Target, an avidin from Parashewanella: MKRLFHIAIFALSFTSLNTFCQSNFGARRLIGTWKNERGSTLTITQTENDDFIGTFITAVADTKSCIGYPIPFKGSSNGNALAISMSLKDCGSPTTIAMVGNVSKDNKTLDTIYLVQNKGLDSWKARITGHDLYFNVN
Starting binder, a nanobody: QVQLQESGGGLVQAGGSLRLSCVASGRLSSDYYMVWFRQAPGKERKFVAAIWRGTTEYAESVKGRFTISRDNAKNTVHLQMNSLKPEDTAVYYCHSFSVKTGEKYWGKGTQVTVSS

A model of the two together, with the target as the first chain:
Amino acid sequence: MKRLFHIAIFALSFTSLNTFCQSNFGARRLIGTWKNERGSTLTITQTENDDFIGTFITAVADTKSCIGYPIPFKGSSNGNALAISMSLKDCGSPTTIAMVGNVSKDNKTLDTIYLVQNKGLDSWKARITGHDLYFNVN
Amino acid sequence: QVQLQESGGGLVQAGGSLRLSCVASGRLSSDYYMVWFRQAPGKERKFVAAIWRGTTEYAESVKGRFTISRDNAKNTVHLQMNSLKPEDTAVYYCHSFSVKTGEKYWGKGTQVTVSS
Repeated sequence: MKRLFHIAIFALSFTSLNTFCQSNFGARRLIGTWKNERGSTLTITQTENDDFIGTFITAVADTKSCIGYPIPFKGSSNGNALAISMSLKDCGSPTTIAMVGNVSKDNKTLDTIYLVQNKGLDSWKARITGHDLYFNVN
Repeated sequence: QVQLQESGGGLVQAGGSLRLSCVASGRLSSDYYMVWFRQAPGKERKFVAAIWRGTTEYAESVKGRFTISRDNAKNTVHLQMNSLKPEDTAVYYCHSFSVKTGEKYWGKGTQVTVSS
């Protein structure tokens, strides 16, 4: 169907059809569940342009009450790069987690480096880093 | 504003069952997670179960014994607790949150006591 700019104004702006197509290519390809070999999951549930939200369920934790709890997170993407942040306060853990990662071209893997920071007086002893590889399970 | 009210707690013998309910007084769209936590005396609040759009999650200590369910028409979430143990003794709290808006709600809790 051919649309004139008058029809594009119906879509709330005179911007081109490429603007609508690019919003579909932003973070939308990330929607779904990503699982690492330890059984932890990142489930991205909603996107807005390059931003996204979801929950993280850890299969392992020093704070056992956090295992299974869907920890809310927010994230941002730039092409295949992404960053995620979350707080574990509501499941009783003193920690925050930040991740940065890279999604493969075929959208099958998400390769991350994470930082875990505990609240407290000695921030150096309260910080853990690591690497996790996630696989798209859809 | 959403208010959450728990009911169905009480005293029960080990091996018994209880069914908790949590009624929301306001909008409880499918985008909200509904969660049960519990807190034993002198201990930190602990995750029990969650439900979101039909997907459920359970703490390891309650898997196979507890079942969470949701009735959207009645703005109600339930926790069916079977094969109760003294270790399940706690105040059980209903909790709800939206990842999108960051809104969080807590109920006032209902006491569950499991005697040996």

Avidins are best known for holding biotin very tightly. The nanobody here sits on a patch made of strand residues (T45, I53, T55, I57 and P72) and loop residues (S65, G68, Y69, P70, D90 and C91). Much of that patch is greasy or aromatic, with one clear negative charge at D90.

In the starting design, Y33 in the first binding loop (CDR1) hydrogen-bonds to target T55 and rests against T55 and P70. V35 and the framework residues F37 and F47 cover target Y69. In CDR2, A50 meets P70, W52 meets T45 and E57 meets I57. In CDR3, F97 lies on Y69 and P72, V99 on I53 and P72, and K100 on I53, while K104 forms a salt bridge with D90. Binder residues are numbered straight along the chain, not by an antibody scheme.

Structures and binding outcomes alike are computed by a structure prediction model, not measured, so whether any design really binds is unknown.

Trial 1: positions 31, 57 and 97

What happens with three changes at once: D to N at position 31, E to V at position 57 and F to Y at position 97? Before the changes, D31 has only a light contact with target Q46, E57 lies against target I57, and F97 covers target Y69 and P72.

The variant is predicted to bind far more weakly than the starting design, which remains the best design so far. The prediction finds no dependable placement for it, so there are no new contacts to read. With three changes made together, none can be singled out.

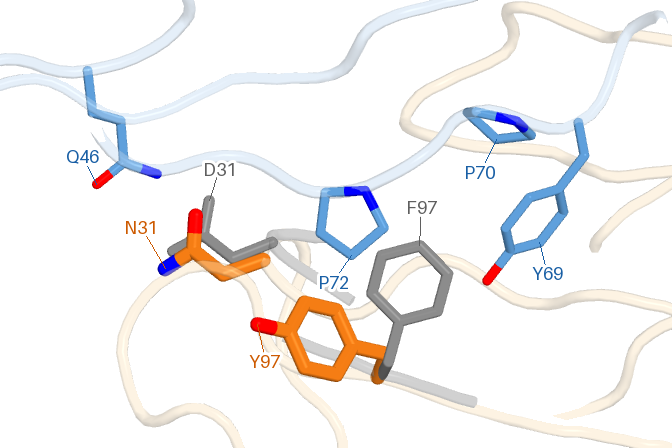
F to Y at position 97 and D to N at position 31, laid onto the earlier design's pose, with old side chains gray, new ones orange and target residues Q46, Y69, P70 and P72 blue. These views use one predicted model apiece and draw its polar contacts as dashes; the description keeps to bonds found in a majority of the models.

Trial 2: position 57

Would a greasy side chain suit the neighbor of a greasy target residue? The only change is E to I at position 57, where E57 lies against target I57.

Far weaker binding is predicted, and the best design so far stays put. Again the binder has no trustworthy position on the target. The old contact doesn't explain the loss, since isoleucine beside isoleucine looks reasonable on paper. Perhaps this spot favors a polar side chain.

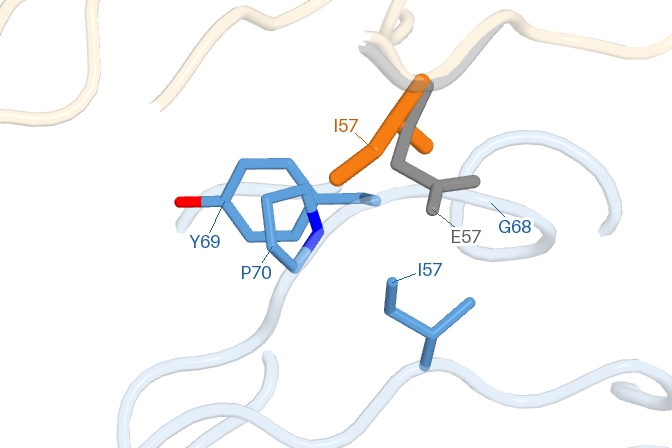
E to I at position 57, laid onto the earlier design's pose, near target residues I57, G68, Y69 and P70.

Trial 3: positions 33 and 99

Can CDR1 take a charge while CDR3 takes a larger greasy residue? The changes are Y to D at position 33 and V to L at position 99. Y33 hydrogen-bonds to target T55 and also covers P70; V99 sits on target I53 and P72.

This pair is predicted to bind far more weakly, with no reliable pose, and isn't carried forward. Aspartate is small and charged, so it probably can't replace tyrosine's broad contact with P70, but this trial alone can't separate the two changes.

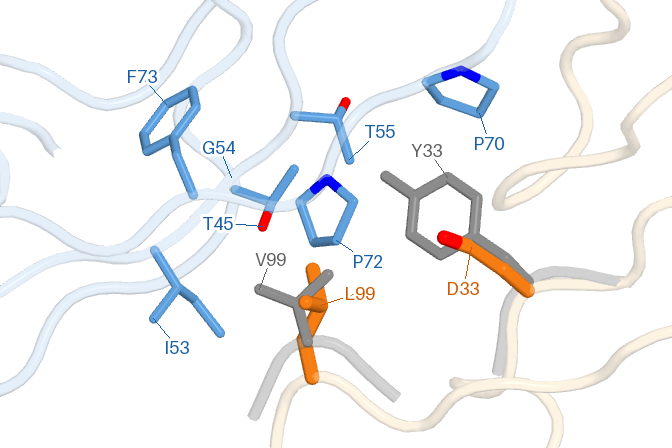
V to L at position 99 and Y to D at position 33, laid onto the earlier design's pose, with target residues T45, I53, G54, T55, P70, P72 and F73.

Trial 4: position 99

What does V to L at position 99 do by itself? The valine touches target I53 and P72.

The variant is predicted to bind more tightly than the starting design and becomes the best design so far. L99 keeps both contacts and adds G54 and T55, likely because leucine is larger. K100 now meets target Q46, while Y33 loses its hydrogen bond to T55 but still lies on T55 and P70. The result also points to Y to D at position 33 as the harmful part of trial 3.

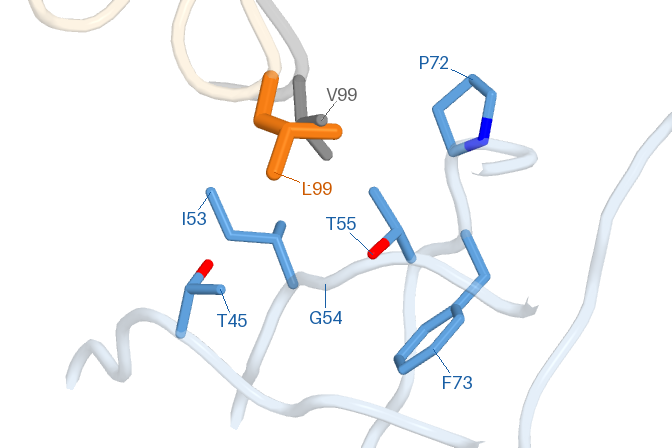
V to L at position 99, with target residues T45, I53, G54, T55, P72 and F73.

Trial 5: positions 35, 50 and 97

Is there room for bulkier or more flexible greasy side chains? The changes are V to I at position 35, A to L at position 50 and F to M at position 97. V35 touches target Y69, A50 touches P70, and F97 covers Y69 and P72.

Binding is predicted to be far weaker, so the best design so far is unchanged. No new contacts can be trusted. Crowding from the larger residues at 35 and 50 is one possible cause, and the loss of the aromatic ring at 97 is another; the trial can't choose between them.

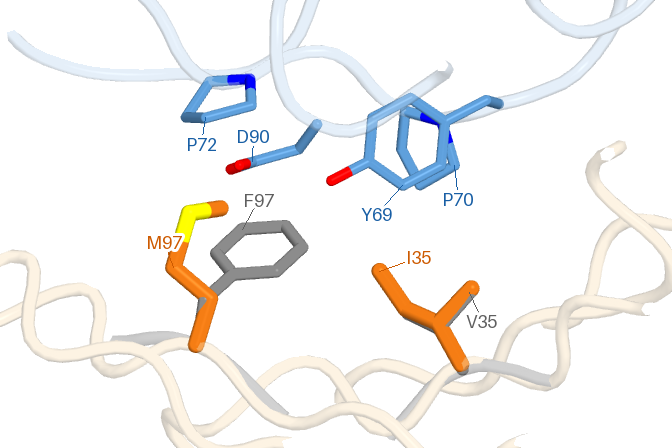
F to M at position 97 and V to I at position 35, laid onto the earlier design's pose, with target residues Y69, P70, P72 and D90.

Trial 6: positions 31, 33 and 99

How does the design respond to D to H at position 31, Y to F at position 33 and L to I at position 99? In the best design so far, D31 hydrogen-bonds to target Q46, Y33 covers T55 and P70, and L99 reaches I53, G54, T55 and P72.

Together they are predicted to bind far more weakly, and they are dropped. The placement is too uncertain to show what replaces the old contacts. Isoleucine matches leucine in size but branches differently, which may matter at 99, though the other two changes could share the blame.

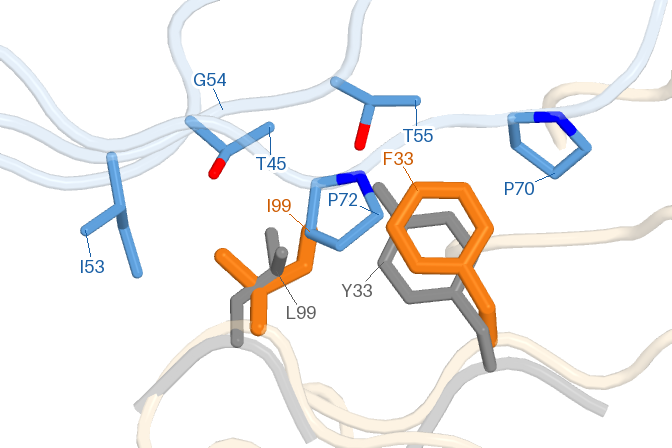
L to I at position 99 and Y to F at position 33, with target residues T45, I53, G54, T55, P70 and P72.

Trial 7: positions 57 and 97

Can position 57 lose its charge while position 97 gains one? The changes are E to Q at position 57 and F to R at position 97. E57 lies on target I57, and F97 on Y69 and P72.

The prediction is for far weaker binding, with no settled pose, and the best design so far stands. Arginine brings charge where an aromatic ring had covered a greasy surface, a likely problem, but the change at 57 came with it.

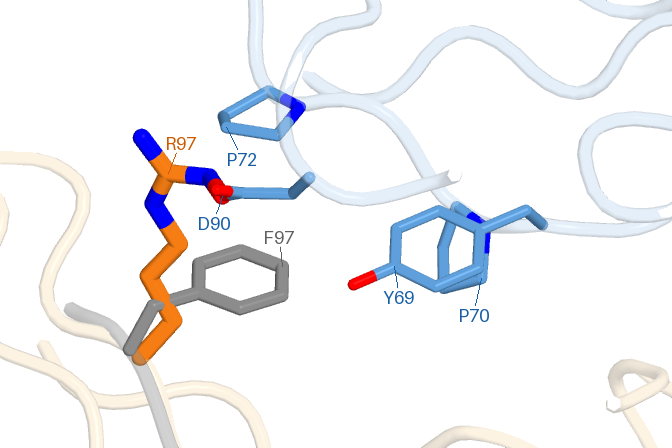
F to R at position 97, with target residues Y69, P70, P72 and D90.

Trial 8: positions 57 and 97

What about a different pair at the same two positions, E to N at 57 and F to Y at 97? The old contacts are again E57 with target I57, and F97 with Y69 and P72.

This variant is predicted to bind more tightly and becomes the best design so far. Y97 keeps Y69 and P72 and adds a hydrogen bond to the backbone of target P70. N57 makes only light contacts with I57, G68 and P70. Tyrosine probably helps by keeping the ring and adding a polar group, but the two changes share the credit.

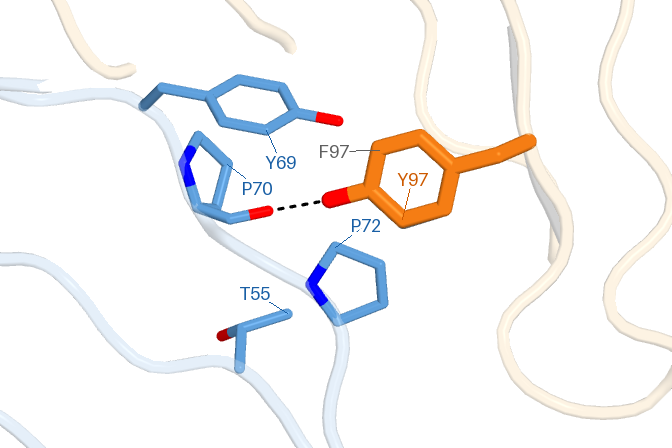
F to Y at position 97, with target residues T55, Y69, P70 and P72.

Trial 9: positions 57 and 100

Does a longer, positive side chain help in CDR2 if CDR3 gives one up? The changes are N to K at position 57 and K to S at position 100. N57 lightly touches target I57, G68 and P70, and K100 rests on Q46.

Much weaker binding is predicted, and neither change is kept. K57 does lie against I57, but S100 only grazes Q46 and I53. Serine's small size may explain the thinner contact at 100, yet the contacts don't account for so large a drop.

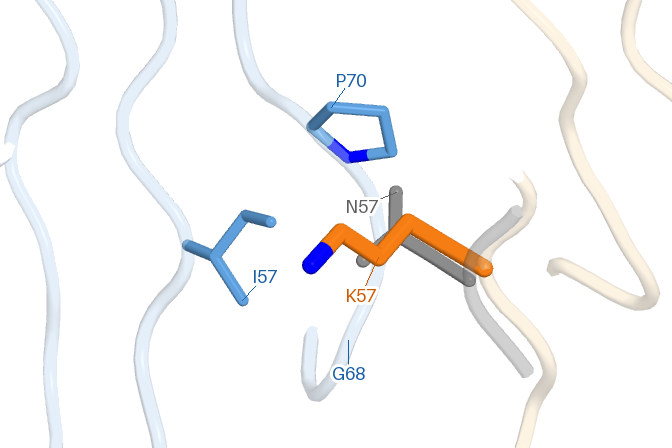
N to K at position 57, with target residues I57, G68 and P70.

Trial 10: positions 99 and 100

What if valine returns at 99 while the charge at 100 is kept? The changes are L to V at position 99 and K to R at position 100. L99 reaches target I53, G54, T55 and P72; K100 rests on Q46.

The variant is predicted to bind about as tightly as the best design so far, which is kept. V99 holds I53 and P72 but gives up G54 and T55, as its smaller size would suggest. R100 makes only slight contact with Q46 and I53. Whether one change offsets the other can't be told.

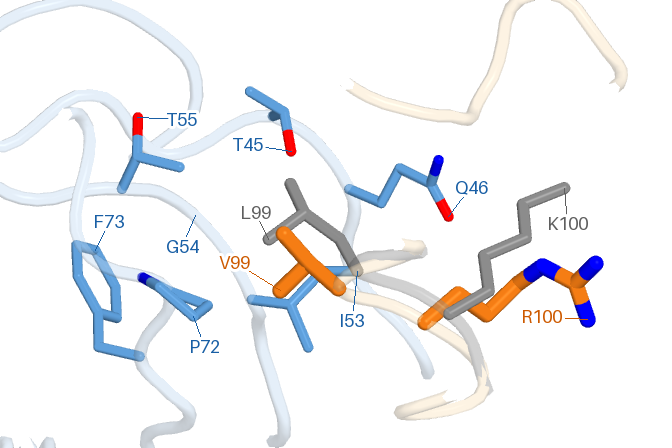
L to V at position 99 and K to R at position 100, with target residues T45, Q46, I53, G54, T55, P72 and F73.

Trial 11: positions 50, 95 and 100

Can the center of the site take A to L at position 50, H to E at position 95 and K to Y at position 100? A50 touches target P70, H95 lightly meets Y69 and D90, and K100 rests on Q46.

Far weaker binding is predicted, without a believable pose, so the best design so far holds. One suspect is E95, whose negative charge would sit near the negative D90, but all three changes arrive together.

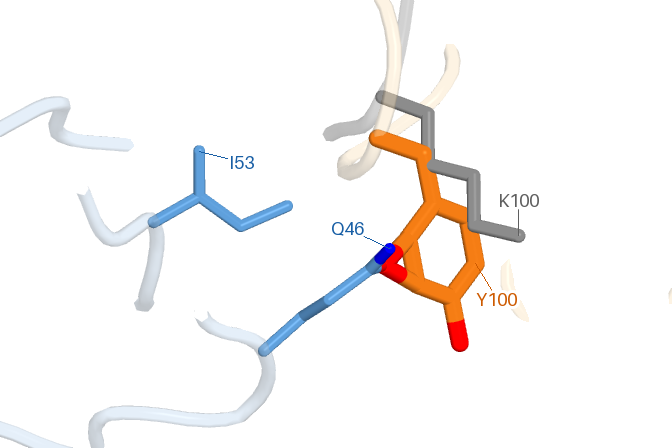
K to Y at position 100, with target residues Q46 and I53.

Trial 12: positions 33, 99 and 100

How do three greasy replacements fare: Y to F at position 33, L to I at position 99 and K to L at position 100? Y33 covers target T55 and P70, L99 touches I53, G54, T55 and P72, and K100 meets Q46.

They are predicted to bind far more weakly as a set, and the best design so far doesn't change. No pose is clear enough to read. Isoleucine at 99 is again present, as in trial 6, but again it isn't alone.

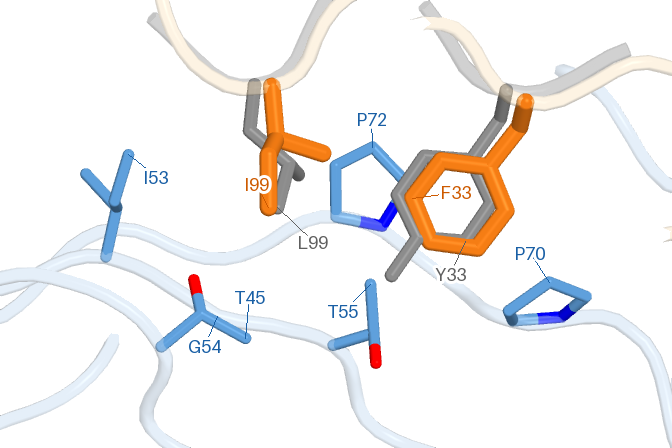
L to I at position 99 and Y to F at position 33, with target residues T45, I53, G54, T55, P70 and P72.

Trial 13: position 97

Is a polar group enough at position 97, or does the ring matter? The single change is Y to Q. Y97 covers target Y69 and P72 and hydrogen-bonds to the backbone of P70.

Predicted binding falls steeply, the pose is lost, and Y97 stays. Glutamine can still hydrogen-bond but has no aromatic ring, so the ring's contact with Y69 and P72 is probably what this position needs.

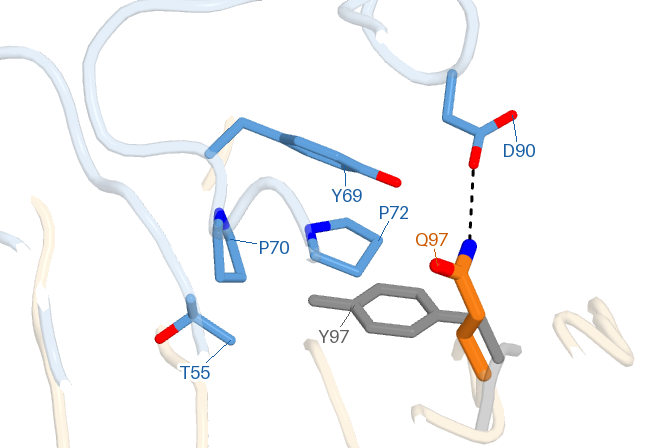
Y to Q at position 97, with target residues T55, Y69, P70, P72 and D90.

Trial 14: positions 35 and 59

Can the edge of the Y69 contact become more polar? The changes are V to N at position 35 and A to Q at position 59. V35 lies on target Y69, and A59 lightly touches I67.

The pair is predicted to bind more weakly, though without the collapse seen in other trials, and it isn't adopted. N35 makes only faint contact with Y69 and P70, Q59 only faint contact with K64 and I67, and F47 loses its backbone hydrogen bonding with S65. Polar asparagine is likely a poorer partner for Y69 than valine, but the change at 59 may contribute.

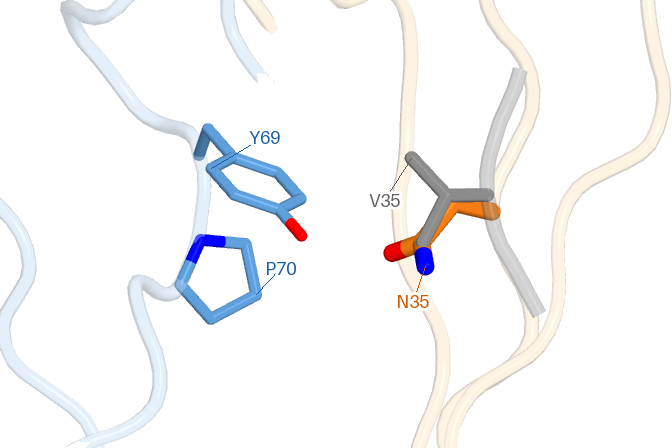
V to N at position 35, with target residues Y69 and P70.

Trial 15: positions 33, 53 and 100

What do Y to F at position 33, R to G at position 53 and K to L at position 100 do together? Y33 covers target T55 and P70, R53 has no lasting contact with the target, and K100 rests on Q46.

The trio is predicted to bind more tightly and becomes the best design so far. F33 keeps T55 and P70, G53 still touches nothing steadily, and L100 only brushes Q46 and I53. Nearby, W52 moves from T45 to I57 and P70, and N57 gains a hydrogen bond to the backbone of G68. Those new contacts may underlie the gain, but it can't be assigned to any one change.

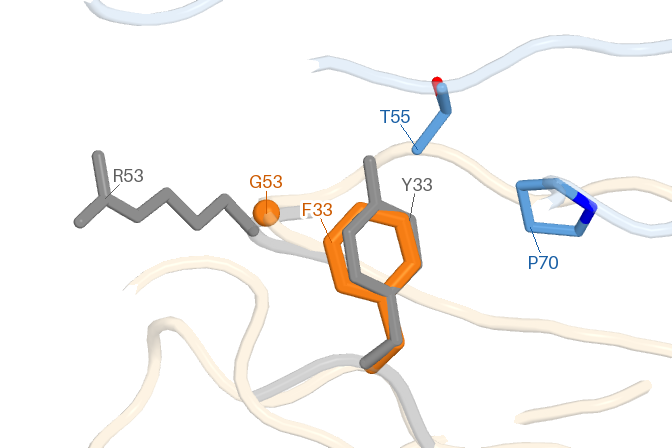
Y to F at position 33 and R to G at position 53, with target residues T55 and P70.

What this target wants from a binder

The overall best is the design from trial 15, predicted to bind far more tightly than the start: QVQLQESGGGLVQAGGSLRLSCVASGRLSSDYFMVWFRQAPGKERKFVAAIWGGTTNYAESVKGRFTISRDNAKNTVHLQMNSLKPEDTAVYYCHSYSLLTGEKYWGKGTQVTVSS

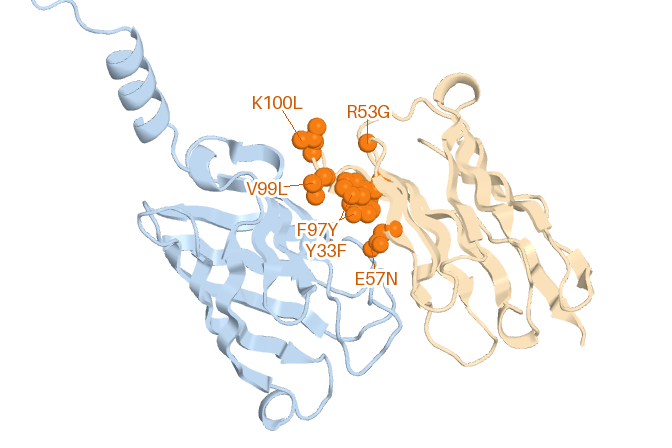
The whole final complex, with the target pale blue, the binder pale orange and the side chains that differ from the start shown as orange spheres.

The predictions favor an aromatic residue at position 97, over target Y69 and P72. Tyrosine is in the best design, and replacing it with glutamine alone is very costly; methionine and arginine also fail, though in company. At 33, an aromatic ring over T55 and P70 is favored, and phenylalanine can serve without tyrosine's hydroxyl. Aspartate there looks harmful.

Position 99 favors leucine, which reaches I53, G54, T55 and P72. Valine is workable, while isoleucine is best treated with caution, since both trials containing it fail alongside other changes. Position 57 is delicate: asparagine does well in the best design, isoleucine alone does badly, and valine, glutamine and lysine fail only in combinations.

Small, greasy residues are the safer choice at 35, against Y69, and at 50, against P70, though their replacements were never tried alone. Position 100 seems more forgiving, as lysine, arginine and leucine all appear in designs that hold up. K104 keeps its salt bridge with D90 throughout the best designs, so a positive charge there is sensible to retain, although no trial tests it.